Interviewer: A histidine sits in a loop of our target, the inhibitor of vertebrate lysozyme from Gammaproteobacteria, just ahead of an aspartate, a cysteine and a glycine.

The target sequence is: MNGVSRLLSLALLGAALHWAPAQAEEQPRLFELLGQPGYKATWHAMFKGESDVPKWVSDASGPSSPSTSLSLEGQPYVLANSCKPHDCGNNRLLVAFRGDKSAAYGLQVSLPDEPAEVMQTPSKYATYRWYGEPSRQVRELLMKQLESDPNWK

The starting minibinder, 93 residues long, is: MDEKERKRLEVLEKILEYLIEEFEEAVKNGHEYAAMDIQQAMLYILDLLRGDYEEFLKKYKKYRNSKSFLYVRRAFKAAGLSLDEFIEEELER

Predicted starting complex, target first:
Amino acid sequence: MNGVSRLLSLALLGAALHWAPAQAEEQPRLFELLGQPGYKATWHAMFKGESDVPKWVSDASGPSSPSTSLSLEGQPYVLANSCKPHDCGNNRLLVAFRGDKSAAYGLQVSLPDEPAEVMQTPSKYATYRWYGEPSRQVRELLMKQLESDPNWK
Amino acid sequence: MDEKERKRLEVLEKILEYLIEEFEEAVKNGHEYAAMDIQQAMLYILDLLRGDYEEFLKKYKKYRNSKSFLYVRRAFKAAGLSLDEFIEEELER
């Protein structure tokens, strides 16, 4: 008799297919922030002088979480993210916009496809690409955001 | 429906159930990037369950080394099966 198991699976599948990362409700995601001229302008300026920016990065085309806000040394920041479609765990982008929209800073994180140890200790295998020439304090902010992932270390 | 196809669908439903459980665990533990990749893995299996084999194979060719397909491989392995053998069989259909 498989009816109860299949009914449960179908219900869970429906919920799973509509799931979005549960963070700040109503807060814009990266692609929505980029619909605002100030954020769009500093986003584009962040890539000035960069070569070989992956398309999923520059297009902001992947899944994302709602943005959050925090203050660093009295300055407001908006934190956003994106990741590579189909390969989010291995290809992440964390973004910090200054709240006055005067600058944007990015951290692109890449993990290799293998070996299995990558999943256990991602921080040992990660490579990082920085955008927008962030200060030490902003780099630490973005790293702290990355390290909030329970599996990062 | 013949016996071979019925057994194939039963396998795919088992794979999907495994992925749903892994998805729920990822969400519970705050592993949002894993949850996103597992959700995509579930979509690959749904293509197969809907009989859209051409779409599945197109995605497999493009994303076979991706994290989302890693979750599919793990689900097959947990069921005592091989994704690569399953794909070979699909190519012969």

How does the binder meet that loop?

Designer: Its second helix and the region around the start of its fourth lie against target His86 and its neighbors. All structures and binding effects here are computed predictions, not experimental measurements. Each mutant is compared with the reference, the best design up to that point.

Interviewer: What does Asn65Lys do?

Designer: Asn65, in a binder loop, only grazes target Asp113. The replacement is predicted to improve binding and enters the reference. Lysine also just grazes Asp113, while binder Tyr71 gains contact with target Met119. Attraction between the opposite charges may contribute.

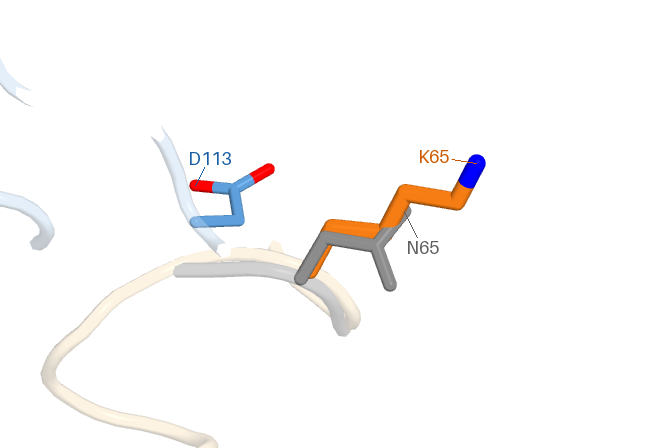
Asn65Lys beside target Asp113, with the old side chain gray, the new one orange and target residues blue. Dashes in these pictures mark polar contacts in a single prediction; a bond that most other predictions lack is treated as absent in the text.

Interviewer: And Glu24Arg/Ser68Asn?

Designer: Glu24, in the binder's first helix, brushes target Leu12. Ser68, in the fourth, rests against target His86 and hydrogen-bonds to its backbone through both backbone and side chain. Predicted binding is greatly reduced, so the reference stands. The mutant has no reliable placement on the target. Asparagine may be too large for the serine's spot, but either replacement could be responsible.

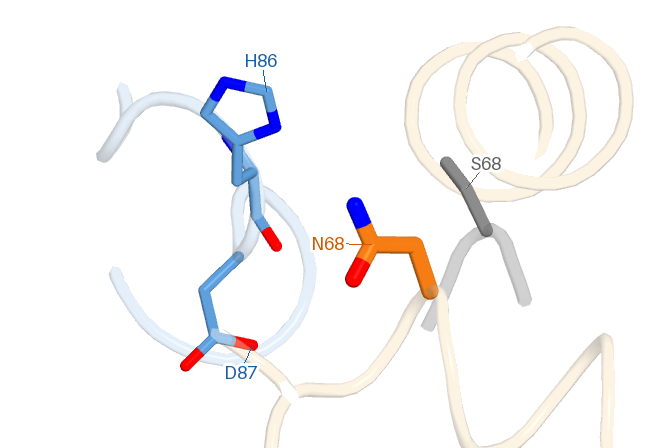
Ser68Asn with target His86 and Asp87.

Interviewer: What about Val27Glu?

Designer: Val27, in the first helix, lies against target Trp19. This mutant is predicted to impair binding, and valine stays. Glutamate finds no lasting target contact, perhaps because a charged group is a poor partner for that largely nonpolar ring.

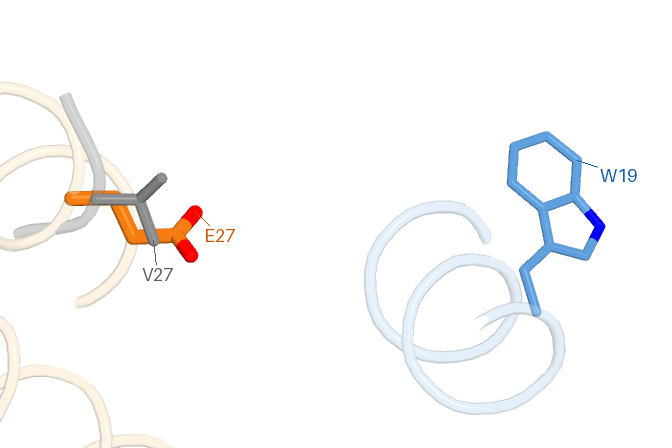
Val27Glu with target Trp19.

Interviewer: How does Phe23Met fare, a turn earlier?

Designer: Phe23 touches target Ala16 and Trp19. Predicted binding is essentially unchanged, and the reference keeps phenylalanine. Methionine has no consistent partner, and binder Tyr71 loses target Met119. These contacts seem dispensable, so losing Trp19 may not fully explain the Val27Glu result.

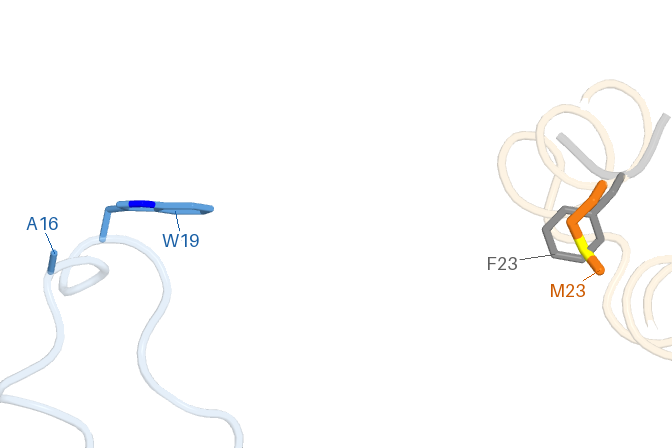
Phe23Met with target Ala16 and Trp19.

Interviewer: What happens with His31Asp/Met36Ile?

Designer: His31, in a binder loop, leans on target Asn151, while Met36, in the second helix, contacts target Pro21, Pro63 and Cys88. Predicted binding is improved, and both replacements carry forward. Aspartate stays against Asn151, and isoleucine keeps Pro63 and Cys88 but not Pro21. A compact, branched hydrophobic side chain may suit that patch, though neither replacement can be credited alone. Binder Ser66 also comes to rest on target His86.

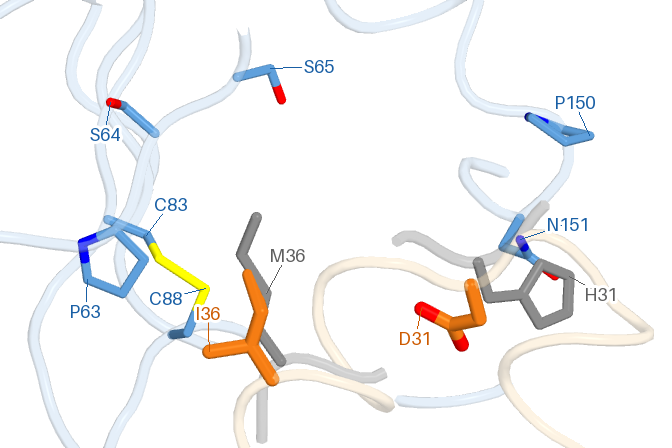
His31Asp/Met36Ile with target residues including Pro63, Cys88 and Asn151.

Interviewer: And Asp31Gln, at that same loop position?

Designer: Asp31 sits against target Asn151. The change is predicted to impair binding severely, so aspartate remains. Glutamine hardly reaches Asn151, and the binder shifts on the target. Histidine and aspartate both held that contact, so the more flexible glutamine may seat the loop less well.

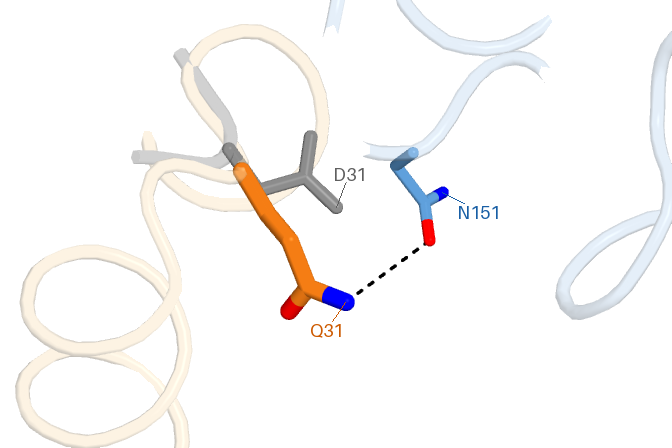
Asp31Gln with target Asn151.

Interviewer: What does Ile36Arg/Asp37Pro do to the second helix?

Designer: Ile36 covers target Pro63 and Cys88. Asp37 nestles against the target loop, hydrogen-bonding to the backbone of Asp87, Cys88 and Gly89. Predicted binding is sharply reduced, and neither replacement is kept. No trustworthy bound arrangement emerges. Proline cannot make aspartate's hydrogen bonds and tends to break helices, while arginine brings bulk and charge to a nonpolar patch, so either could be the cause.

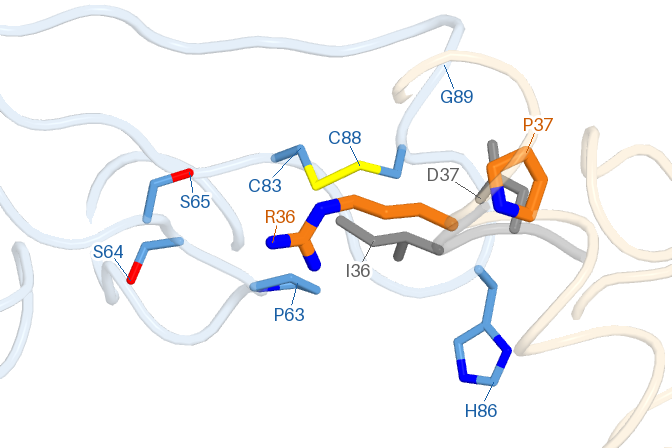
Ile36Arg/Asp37Pro laid onto the reference pose, with target residues including Pro63, Cys88 and Gly89.

Interviewer: How about Gln40Met?

Designer: Gln40, further along that helix, flanks target His86. Predicted binding is about the same, so the reference holds. Methionine flanks the histidine too, suggesting that a side chain of similar length serves without the amide.

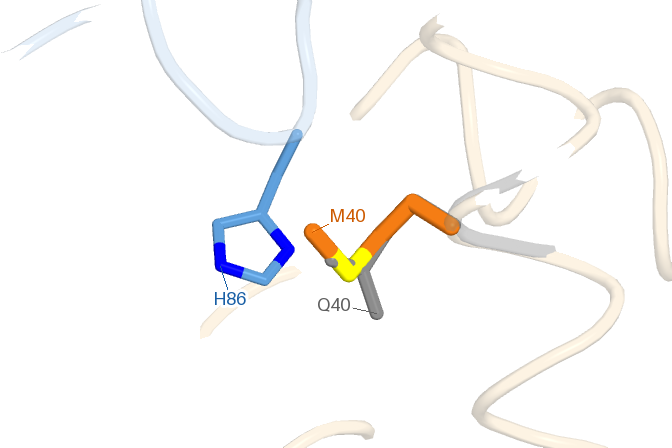
Gln40Met with target His86, the old binder laid onto the new pose.

Interviewer: And Asn29Ser/Asp37Thr?

Designer: Asn29, in the first helix, hydrogen-bonds through its backbone to target Asn151, and Asp37 engages the target backbone from Asp87 to Gly89. The pair is predicted to impair binding greatly and is set aside. The binder's position becomes uncertain. Serine could in principle keep a backbone bond, so I suspect the uncharged threonine, but this mutant does not separate them.

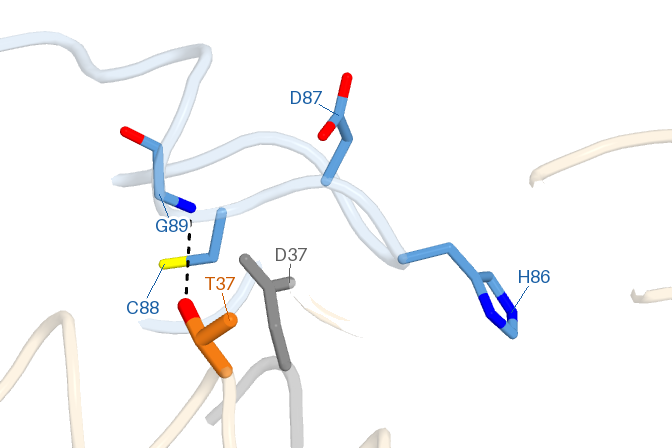
Asp37Thr with target His86, Asp87, Cys88 and Gly89.

Interviewer: What comes of Lys67Arg?

Designer: Lys67, in the fourth helix, touches target Asp87 and Met119. It hydrogen-bonds to target Asn90 and, through its own backbone, to Asp87. Arginine is predicted to improve binding and joins the reference. It keeps those hydrogen bonds and lies along target Gly89, Asn90 and Met119. The binder shifts, bringing its Lys65 against target Asp113 and its Leu70 against Met119, while its Ser66 stops resting on target His86. The broad guanidinium group probably fits this surface better while keeping the positive charge.

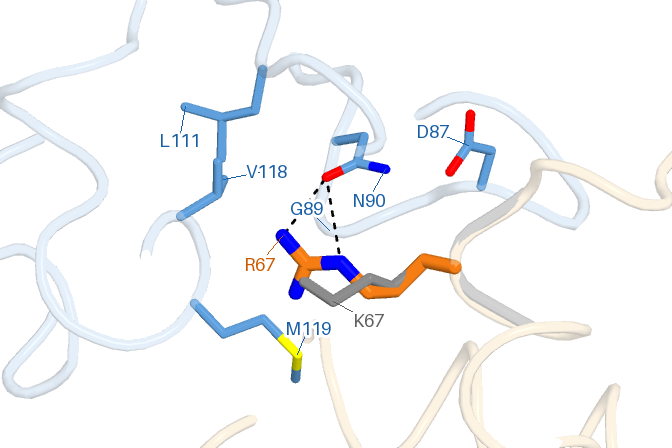
Lys67Arg with target residues including Asp87, Asn90 and Met119, the old binder laid onto the new pose.

Interviewer: Back in the first helix, what about Glu24Phe?

Designer: In this reference, Glu24 has no stable contact with the target. The replacement leaves predicted binding roughly unchanged and is not adopted. Although the binder shifts, phenylalanine finds no partner either, so the position probably lies outside the working interface.

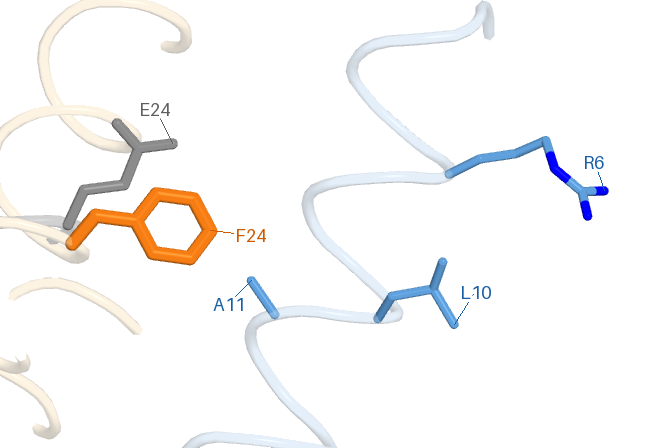
Glu24Phe with target Arg6, Leu10 and Ala11.

Interviewer: What does Asp37Leu do?

Designer: Asp37 still hydrogen-bonds to the backbone of target Asp87, Cys88 and Gly89. With leucine, predicted binding is drastically reduced, so aspartate stays. The mutant cannot be placed with confidence. Here the position is changed alone, and since leucine is roughly similar in shape, the likely loss is the carboxylate that accepts hydrogen bonds from backbone NH groups. Proline and threonine lack it too.

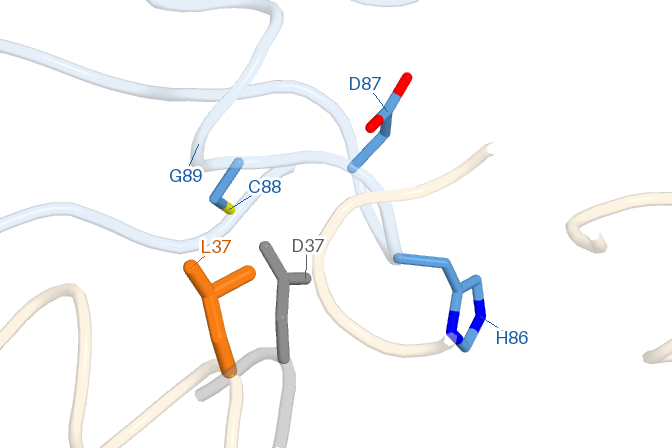
Asp37Leu with target His86, Asp87, Cys88 and Gly89.

Interviewer: And Arg67His?

Designer: Arg67 lies along target Gly89, Asn90 and Met119, with hydrogen bonds to Asn90 and Asp87. Histidine is predicted to impair binding strongly, and arginine is retained. The packing on those residues and the backbone bond to Asp87 survive, but the bond to Asn90 goes, and binder Tyr33 loses target Gly89. Lysine and arginine both make that bond, which suggests a need for a long, positively charged donor.

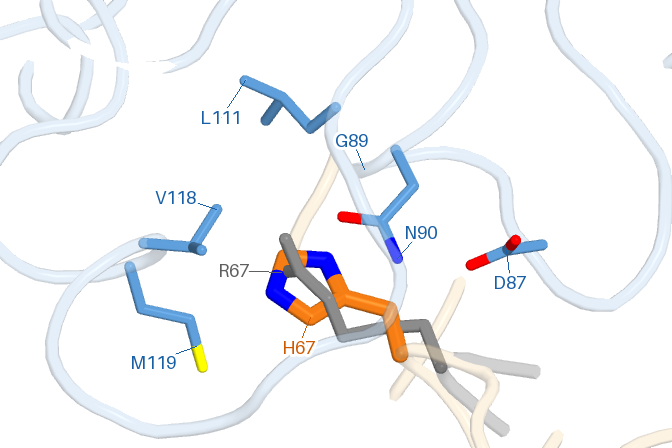
Arg67His with target residues including Gly89, Asn90 and Met119.

Interviewer: How does Gln39Leu/Ser66Tyr compare?

Designer: Gln39, in the second helix, skims target Ala15. Ser66, in a binder loop, hydrogen-bonds to the backbone of target His86 and touches target Asp87. Predicted binding is much reduced, leaving the reference as it is. There is no dependable complex to inspect. Tyrosine may crowd the target loop, though leucine could contribute.

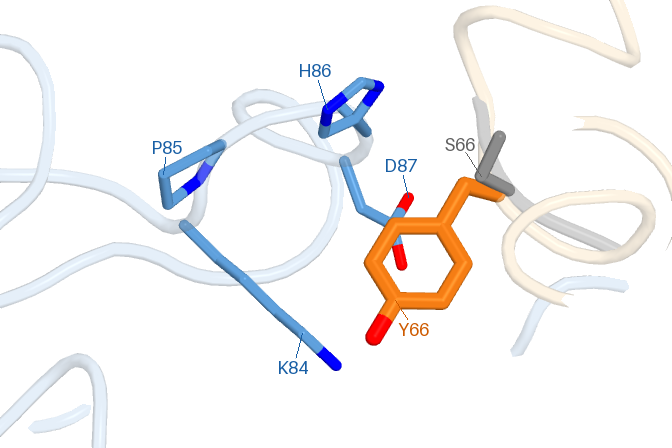
Ser66Tyr laid onto the reference pose, with target Lys84, Pro85, His86 and Asp87.

Interviewer: What about Tyr44Thr/Tyr63Pro?

Designer: These tyrosines, in the binder's second and third helices, both press on target His86, and Tyr44 hydrogen-bonds to it. The mutant is predicted to impair binding severely and is dropped. Its placement is unresolved. Removing both rings probably opens the cradle around the histidine, and proline may distort its helix, but their shares are unknown.

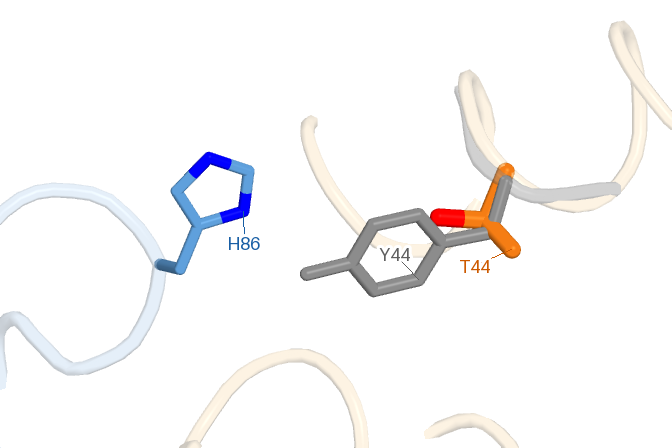
Tyr44Thr laid onto the reference pose, with target His86.

Interviewer: Which design ranks best overall?

Designer: The one carrying His31Asp/Met36Ile/Asn65Lys/Lys67Arg. Its predicted binding is greatly improved over the start, and its interface is modelled with confidence.

Its sequence is: MDEKERKRLEVLEKILEYLIEEFEEAVKNGDEYAAIDIQQAMLYILDLLRGDYEEFLKKYKKYRKSRSFLYVRRAFKAAGLSLDEFIEEELER

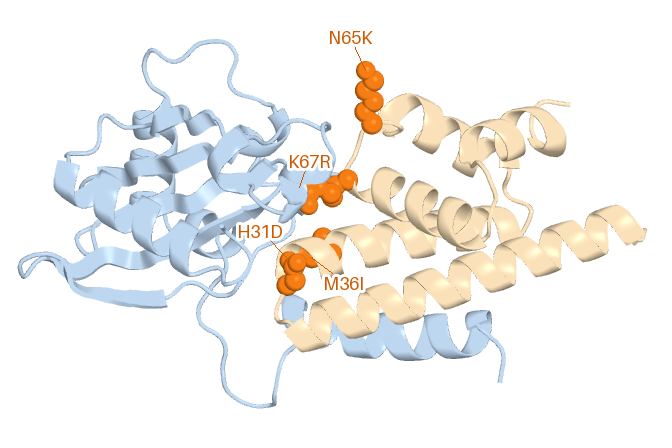
The final complex, with the target pale blue, the binder pale orange and side chains that differ from the start as orange spheres.

Interviewer: So what does this target want from a binder?

Designer: The predictions favor a close fit around the target stretch from His86 to Asn90. Single replacements support aspartate at binder position 37 for the loop backbone, arginine at 67 for target Asn90 and Met119, and aspartate over glutamine at 31, beside target Asn151. Lysine is favored at 65, near target Asp113.

With less certainty, because they changed in pairs, the predictions favor binder tyrosines at 44 and 63 around target His86, small serines at 66 and 68 for its backbone, and a compact hydrophobic residue at 36 for target Pro63 and Cys88. The binder tolerates methionine at 23 or 40 and phenylalanine at 24. The predictions argue against losing the carboxylate at 37, against histidine at 67 and glutamate at 27, and probably against bulk in place of those serines or proline in the interface helices.